A proline, the first of a back-to-back pair, sits in a loop between a strand and a helix on the target, a protein-tyrosine-phosphatase (possibly one domain of it) from unclassified Acidobacteriota.

Target sequence: MRKDAPHYCINQRDFLLLEFNEFSIPPSMDQTLHQIQLAGVQPVITHPERNGILRSRPERLKKWVRQGCFAQVTGGALTGGFGVGAQQNALRWIGEGLIHFVASDAHNTRTRPLRLQPAYNLVVHQFGEEKARALFQDNPLAAFEGRGLPHIPEIEDELPPPRRKRFFLF

Starting 77-residue minibinder: MISEILSIILRLAREVRRSPGNSFFLRIRFFNGDDNLREIIIEDKNDRDDDVSEFVVRARDDGDDRERVERFVRRRR

Predicted starting complex, target first:
Amino acid sequence: MRKDAPHYCINQRDFLLLEFNEFSIPPSMDQTLHQIQLAGVQPVITHPERNGILRSRPERLKKWVRQGCFAQVTGGALTGGFGVGAQQNALRWIGEGLIHFVASDAHNTRTRPLRLQPAYNLVVHQFGEEKARALFQDNPLAAFEGRGLPHIPEIEDELPPPRRKRFFLF
Amino acid sequence: MISEILSIILRLAREVRRSPGNSFFLRIRFFNGDDNLREIIIEDKNDRDDDVSEFVVRARDDGDDRERVERFVRRRR
């Protein structure tokens, strides 16, 4: 099966996708993520927008990304399929440079672009086509092929307010 | 590499088992550029409202098709 493809072997990266339920994060996850990185594996936090702890304490995701983790949001969250809270956080985190992938299912980085078209169009509209290609196509392809990600955005400390007025935000 | 990751995850699973609390779910998948996906699933398999909860760890090695399954049992008070 294996052919001699030295270019792939030289640039081989392993990605490890971590999925939490909506209500919990293991107590020593920060240490665990660090140990995974020391073992040479790239952690990817999947659908953080669906985890209540990460939504209520988003500085935690930002800390993990600053330490070298990656993050993946669900296309359905971007289009409102998991509620306004998940949608707003997913969009905010894309704008803050905390998101590296968008996928149709957290368990699979192989995407079907037509299933993601509404989310893709939304990201094009809000962030531009280059950002959409990075998250929906280029980074997922690189991860699937075991390569380093071509698009790692800068992490922003603060996002501009949404265009809508914030009259009753709680 | 995968044995190191499995060791790290098993330590985490033992920590979760000791904690009183709600059900826990962590799915971990290795993903690389070939067809050999590796997956470790840690789930709190509480299928009844009894005194026992159970974690299941399933792992497949990329170079070994053997599947390892370990079950952890936590007694509820």
């Amino acid at each position: 099966m294996r052919k001699d493809a030295p270019h792939y072997c030289i640039n081989q990266r392993d990605f490890l996708l971590l999925e939490f339920n909506e209500f919990s994060i293991p107590p020593s996850m920060d240490q665990t993520l660090h140990q995974i990185q020391l073992a040479g594996v790239q952690p990817v936090i999947t659908h953080p927008e669906r985890n209540g702890i990460l939504r209520s304490r988003p500085e935690r995701l930002k800390k993990w990304v600053r330490q070298g983790c990656f993050a993946q949001v669900t296309g359905g969250a971007l289009t409102g399929g998991f509620g306004v809270g998940a949608q707003q956080n997913a969009l905010r985190w894309i704008g803050e440079g905390l998101i590296h992938f968008v996928a149709s299912d957290a368990h699979n980085t192989r995407t079907r672009p037509l299933r993601l078209q509404p989310a893709y169009n939304l990201v094009v509209h809000q962030f531009g086509e280059e950002k959409a290609r990075a998250l929906f196509q280029d980074n997922p392809l690189a991860a699937f092929e075991g390569r380093g990600l071509p698009h790692i955005p800068e992490i922003e400390d603060e996002l501009p307010p949404p265009r809508r007025k914030r009259f009753f935000l709680f | 590499m995968i044995s190191e990751i499995l060791s790290i995850i098993l330590r985490l699973a033992r920590e979760v088992r000791r904690s009183p609390g709600n059900s826990f779910f962590l799915r971990i998948r290795f993903f690389n550029g070939d067809d050999n996906l590796r997956e470790i699933i840690i789930e709190d398999k509480n299928d009844r409202d009894d005194d026992v909860s159970e974690f299941v760890v399933r792992a497949r090695d990329d170079g070994d098709d053997r599947e390892r399954v370990e079950r952890f049992v936590r007694r509820r008070r």

All structures and binding effects here are computed predictions, with no laboratory test behind them. Each variant is compared with the parent, the best design so far. The starting design has no reliable pose, so its contacts are unknown.

## Positions 4 and 23

What does Glu4Lys/Ser23His do in the binder's first helix and following loop? The variant ranks about level with the parent. Its placement remains uncertain, and the edits are dropped.

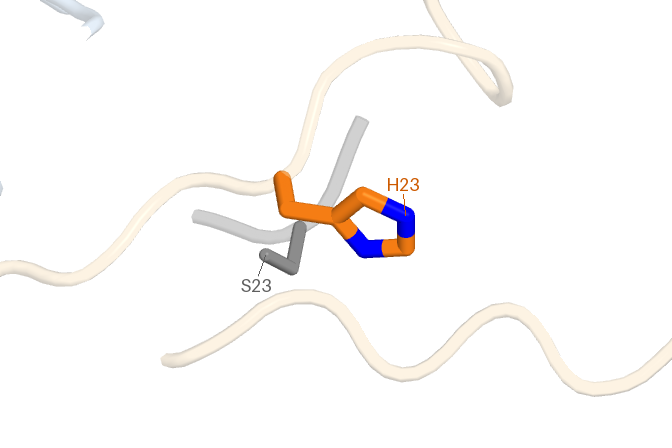
Ser23His, with no target residue near enough to draw; close-ups show old side chains gray, new ones orange and target residues blue. Here and below, any dashes link polar atoms that lie close in one sampled model; the text counts only contacts that most of the models share.

## Positions 1, 15, 29 and 38

How does Met1Val/Glu15Ile/Arg29Asp/Arg38Met fare, replacing three charged residues? It ranks lower and is set aside. No dependable pose exists to explain why.

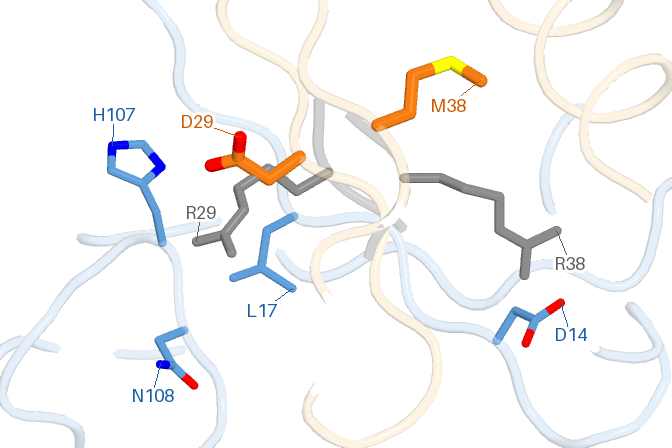
Arg29Asp/Arg38Met with target Asp14, Leu17, His107 and Asn108.

## Positions 4 and 11

What follows from Glu4Ser/Arg11Glu, both in the first helix? Predicted affinity is essentially unchanged. The binder still finds no definite position, and the parent stays.

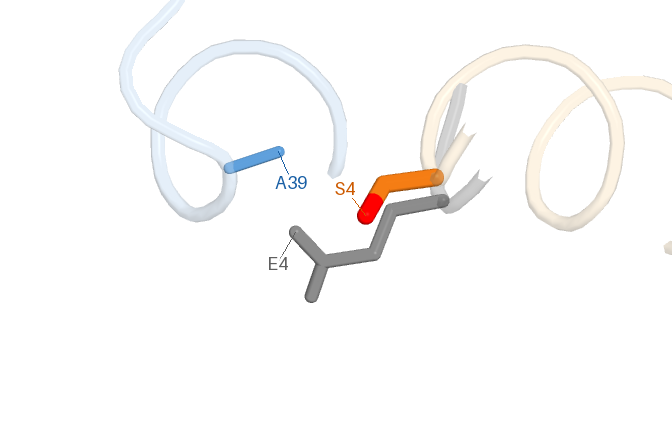
Glu4Ser with target Ala39.

## Positions 1 and 25

Does Met1Leu/Phe25Tyr, at the chain's start and in the first strand, matter? These conservative edits leave the ranking about the same and the pose unresolved. Neither is kept.

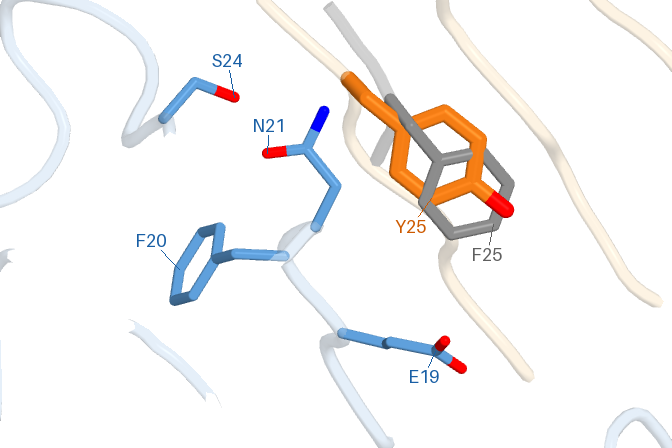
Phe25Tyr with target Glu19, Phe20, Asn21 and Ser24.

## Positions 8, 23, 32 and 33

What comes of Ile8Tyr/Ser23Leu/Asn32Leu/Gly33Tyr, which mainly adds bulk to loops? Predicted affinity decreases, so the parent remains. With docking still uncertain, the cause is unknown.

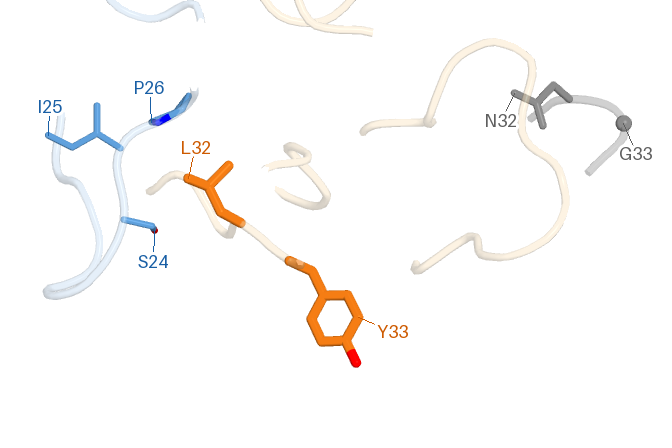
Asn32Leu/Gly33Tyr with target Ser24, Ile25 and Pro26, the old binder superimposed on the new pose.

## Positions 1, 12, 27 and 30

Where does Met1Ile/Leu12Phe/Arg27Leu/Phe30Tyr place? It ranks below the parent and is discarded, again without trustworthy contacts to interpret.

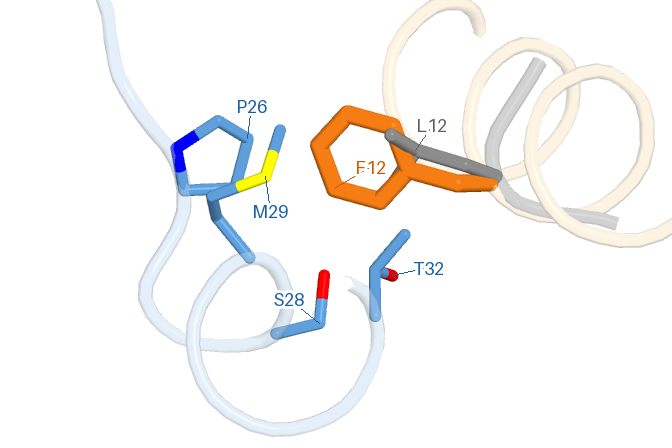
Leu12Phe with target Pro26, Ser28, Met29 and Thr32.

## Positions 12, 15, 26 and 29

What about Leu12Ile/Glu15Lys/Leu26Val/Arg29Ser, split between the first helix and first strand? Predicted affinity falls. No convincing pose emerges, and the edits are left behind.

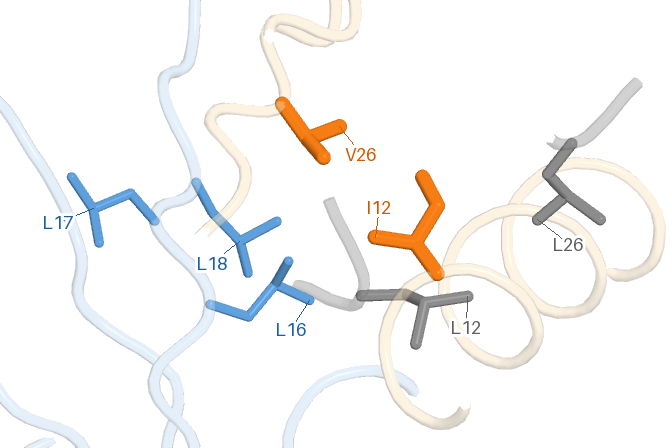
Leu26Val/Leu12Ile with target Leu16, Leu17 and Leu18, the old binder superimposed on the new pose.

## Positions 31 and 34

What happens with Phe31Leu/Asp34Arg, in the loop after the first strand? The variant ranks far higher and becomes the parent.

The binder now has a defined pose. Its Leu31 forms a backbone hydrogen bond with target Phe15 and nestles against Phe15, Leu17 and Ala143, while its Arg34 makes no lasting contact. Leucine may fit this hydrophobic patch better than a rigid ring, though the charge reversal could also contribute.

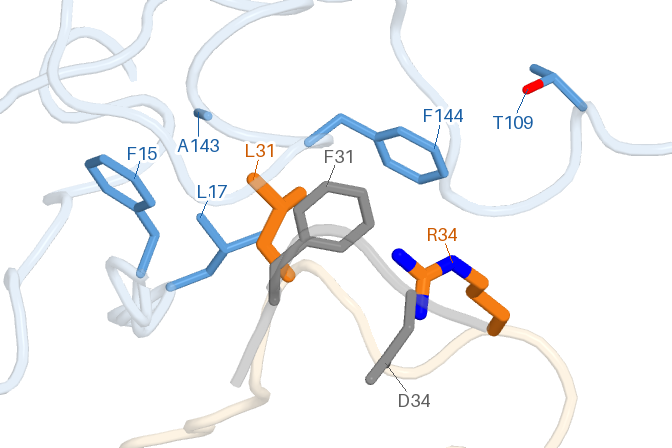
Phe31Leu/Asp34Arg with target Phe15, Leu17, Thr109, Ala143 and Phe144.

## Positions 26 and 28

How does Leu26Val/Ile28Phe affect the first strand, where Leu26 touches target Leu18, Phe20, Pro26 and Met29, and Ile28 touches target Leu16 and Leu18? Predicted affinity increases, and both edits carry forward.

Val26 retains only target Phe20 and Pro26, while Phe28 adds Met29 to the old isoleucine's partners. Binder Leu12 also reaches Met29, and binder Phe24 gains target Ser24 and Ile25. The smaller valine may make room for the ring. Leu26Val also appeared in a lower-ranking, undocked variant, so it cannot be credited alone.

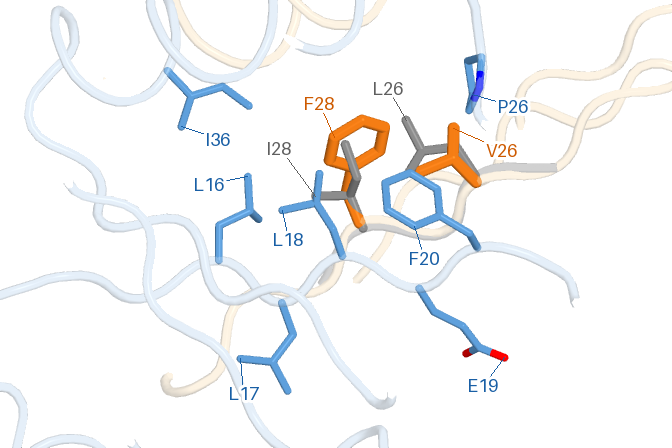
Leu26Val/Ile28Phe with target Leu16, Leu17, Leu18, Glu19, Phe20, Pro26 and Ile36.

## Positions 24 and 33

What does Phe24Tyr/Gly33Pro bring, given that Phe24 lies along target Ser24, Ile25, Pro26 and Pro27, and Gly33 has no regular partner? It ranks higher and takes over as parent.

Tyr24 keeps the same neighbors, Pro33 gains none, and binder Asn32 stops packing against target Phe144. These contacts do not explain the gain. Proline might stiffen the binder's loop, or tyrosine's hydroxyl might suit a partly exposed position.

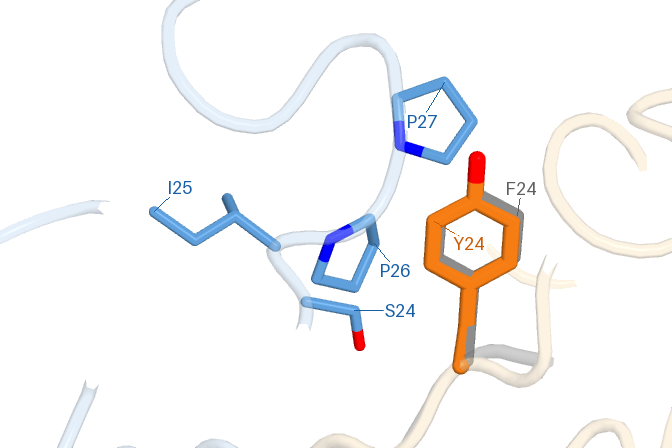
Phe24Tyr with target Ser24, Ile25, Pro26 and Pro27.

## Positions 2, 14, 16 and 54

How does Ile2Leu/Arg14Gln/Val16Leu/Glu54Val compare, when only Val16 reaches the target, grazing Pro26 and Pro27? Predicted affinity rises, and all four edits are kept.

Binder Leu16 now rests against target Pro26, the other edited residues make no steady contact, and binder Phe25 loses target Phe20. Leucine's longer reach and preference for helices are plausible reasons, but no variant isolates it.

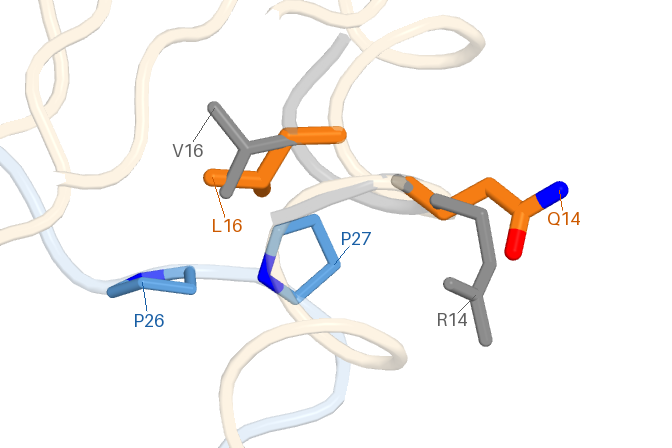
Val16Leu/Arg14Gln with target Pro26 and Pro27.

## Positions 1 and 13

What is the effect of Met1Gly/Ala13Gly, where Met1 leans on target Val41 and Ala13 has no steady partner? The variant ranks far lower and is dropped.

Gly1 only brushes target Ala39. Binder Leu12 loses target Met29 and Thr32, and binder Phe28 loses Met29, although Asn32 regains target Phe144. Removing methionine probably costs a hydrophobic anchor, and glycine at 13 may loosen the helix.

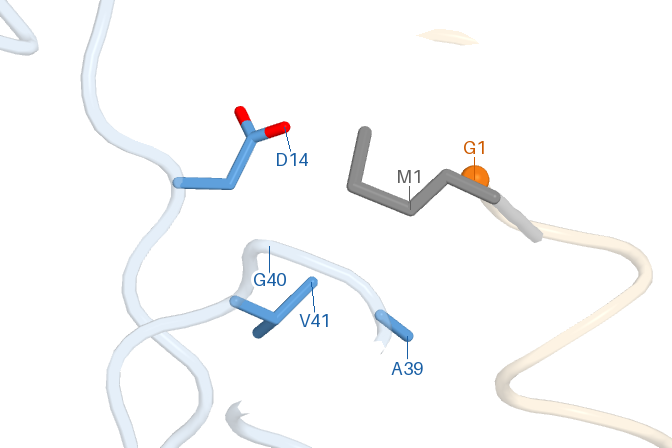
Met1Gly with target Asp14, Ala39, Gly40 and Val41.

## Positions 1 and 39

And Met1Gly/Glu39Asp, which pairs the same Met1 edit with one at a second-strand residue lacking target contacts? Predicted affinity decreases sharply, so the parent stands.

Binder Leu12 again loses target Met29 and Thr32, and binder Ser23 loses its hydrogen bond to target Asn21. New contacts with target Pro27, Val41 and His107 do not compensate. The shared Met1Gly is the likeliest cause, though it is never tried alone.

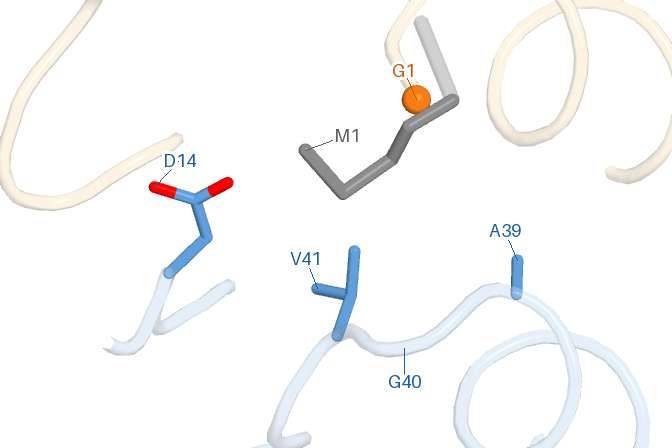
Met1Gly with target Asp14, Ala39, Gly40 and Val41.

## Positions 37 and 57

What does Leu37Pro/Val57Ile do, in a loop and the third strand, where neither old residue holds the target? It ranks far below the parent and is not kept.

The new residues make no steady contact either. Yet binder Leu12 loses target Pro26, Met29 and Thr32, while binder Phe25 and Arg27 gain packing with target Phe20 and Glu19, respectively. Proline may distort the binder's fold and displace its helix.

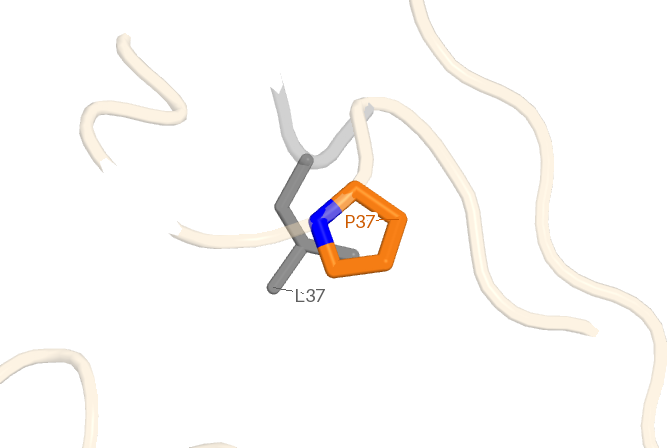
Leu37Pro, with no target residue near enough to draw.

## Positions 25 and 37

How does Leu37Pro fare within Phe25Leu/Leu37Pro, where Phe25 both touches target Asn21 and bonds to its backbone? Predicted affinity drops steeply, and the parent is retained.

Leu25 keeps the hydrogen bond but not the packing. Binder Leu12 loses target Thr32, and binder Phe28 loses target Met29. Either the missing ring or the proline could be responsible.

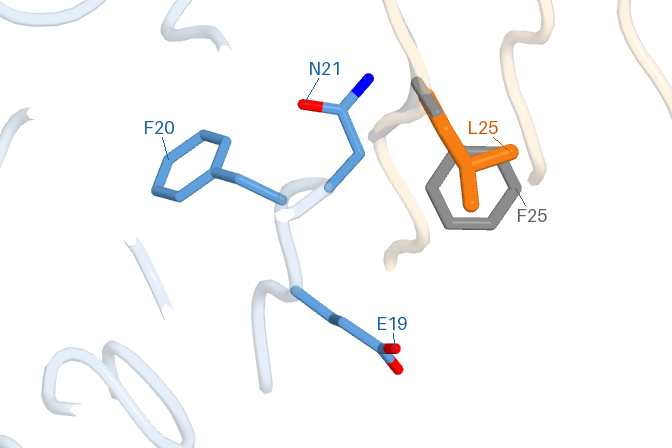
Phe25Leu with target Glu19, Phe20 and Asn21.

## Positions 25 and 44

What about Phe25Leu/Asp44Val, whose second edit replaces a strand residue with no target partner? This variant also ranks far lower and is discarded.

Leu25 again keeps only its backbone bond, and Val44 gains no contact. Binder Leu12 loses target Pro26 and Thr32, and binder Phe28 loses target Met29. Both Phe25Leu results suggest that the flat ring helps seat the strand, though the accompanying edits may contribute.

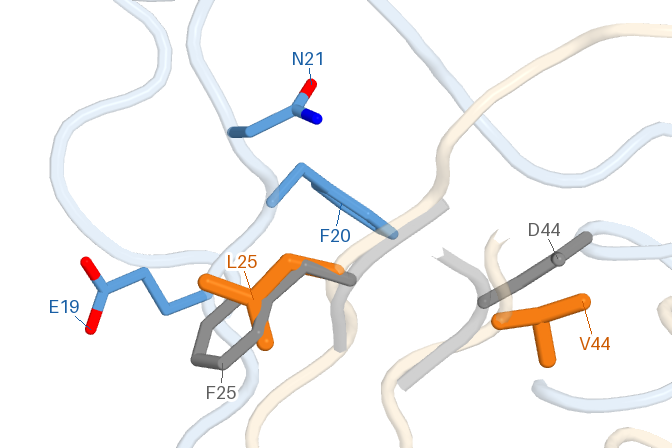
Phe25Leu with target Glu19, Phe20 and Asn21.

## What the predictions favor

The best design combines Phe31Leu/Asp34Arg, Leu26Val/Ile28Phe, Phe24Tyr/Gly33Pro and Ile2Leu/Arg14Gln/Val16Leu/Glu54Val. It ranks far above the start, with a confidently predicted interface.

Final sequence: MLSEILSIILRLAQELRRSPGNSYFVRFRFLNPRDNLREIIIEDKNDRDDDVSVFVVRARDDGDDRERVERFVRRRR

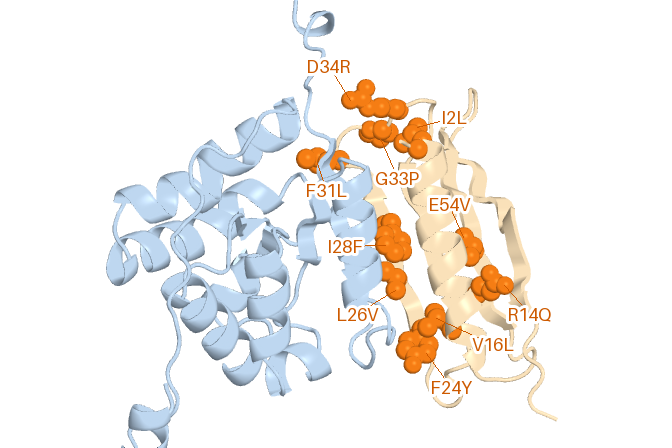
The final complex, target pale blue and binder pale orange, with side chains that differ from the start as orange spheres.

The predictions favor a binder strand that pairs with the target's strand: the backbones of binder residues 25, 27, 29 and 31 bond to target Asn21, Glu19, Leu17 and Phe15, respectively. Favored side chains are aromatic at 24, over the target's proline pair, and phenylalanine at 25, against Asn21. A compact valine at 26 accompanies phenylalanine at 28, which covers target Leu16, Leu18, Met29 and Ile36. Leucine suits 31.

Alongside, binder Met1, Ile5, Ile8, Leu12 and Leu16 form a hydrophobic face running from target Val41 past Ile36 to Pro26. Binder Arg27 and Arg34 form salt bridges with target Glu19 and Asp14 in the final model, and binder Glu15 hydrogen-bonds to target Ser28.

The predictions disfavor glycine at 1, leucine at 25 and proline at 37, each seen only with other edits. Above all, they favor keeping binder Leu12 against the target's helix, since every steep decline comes with the loss of its contact with Thr32.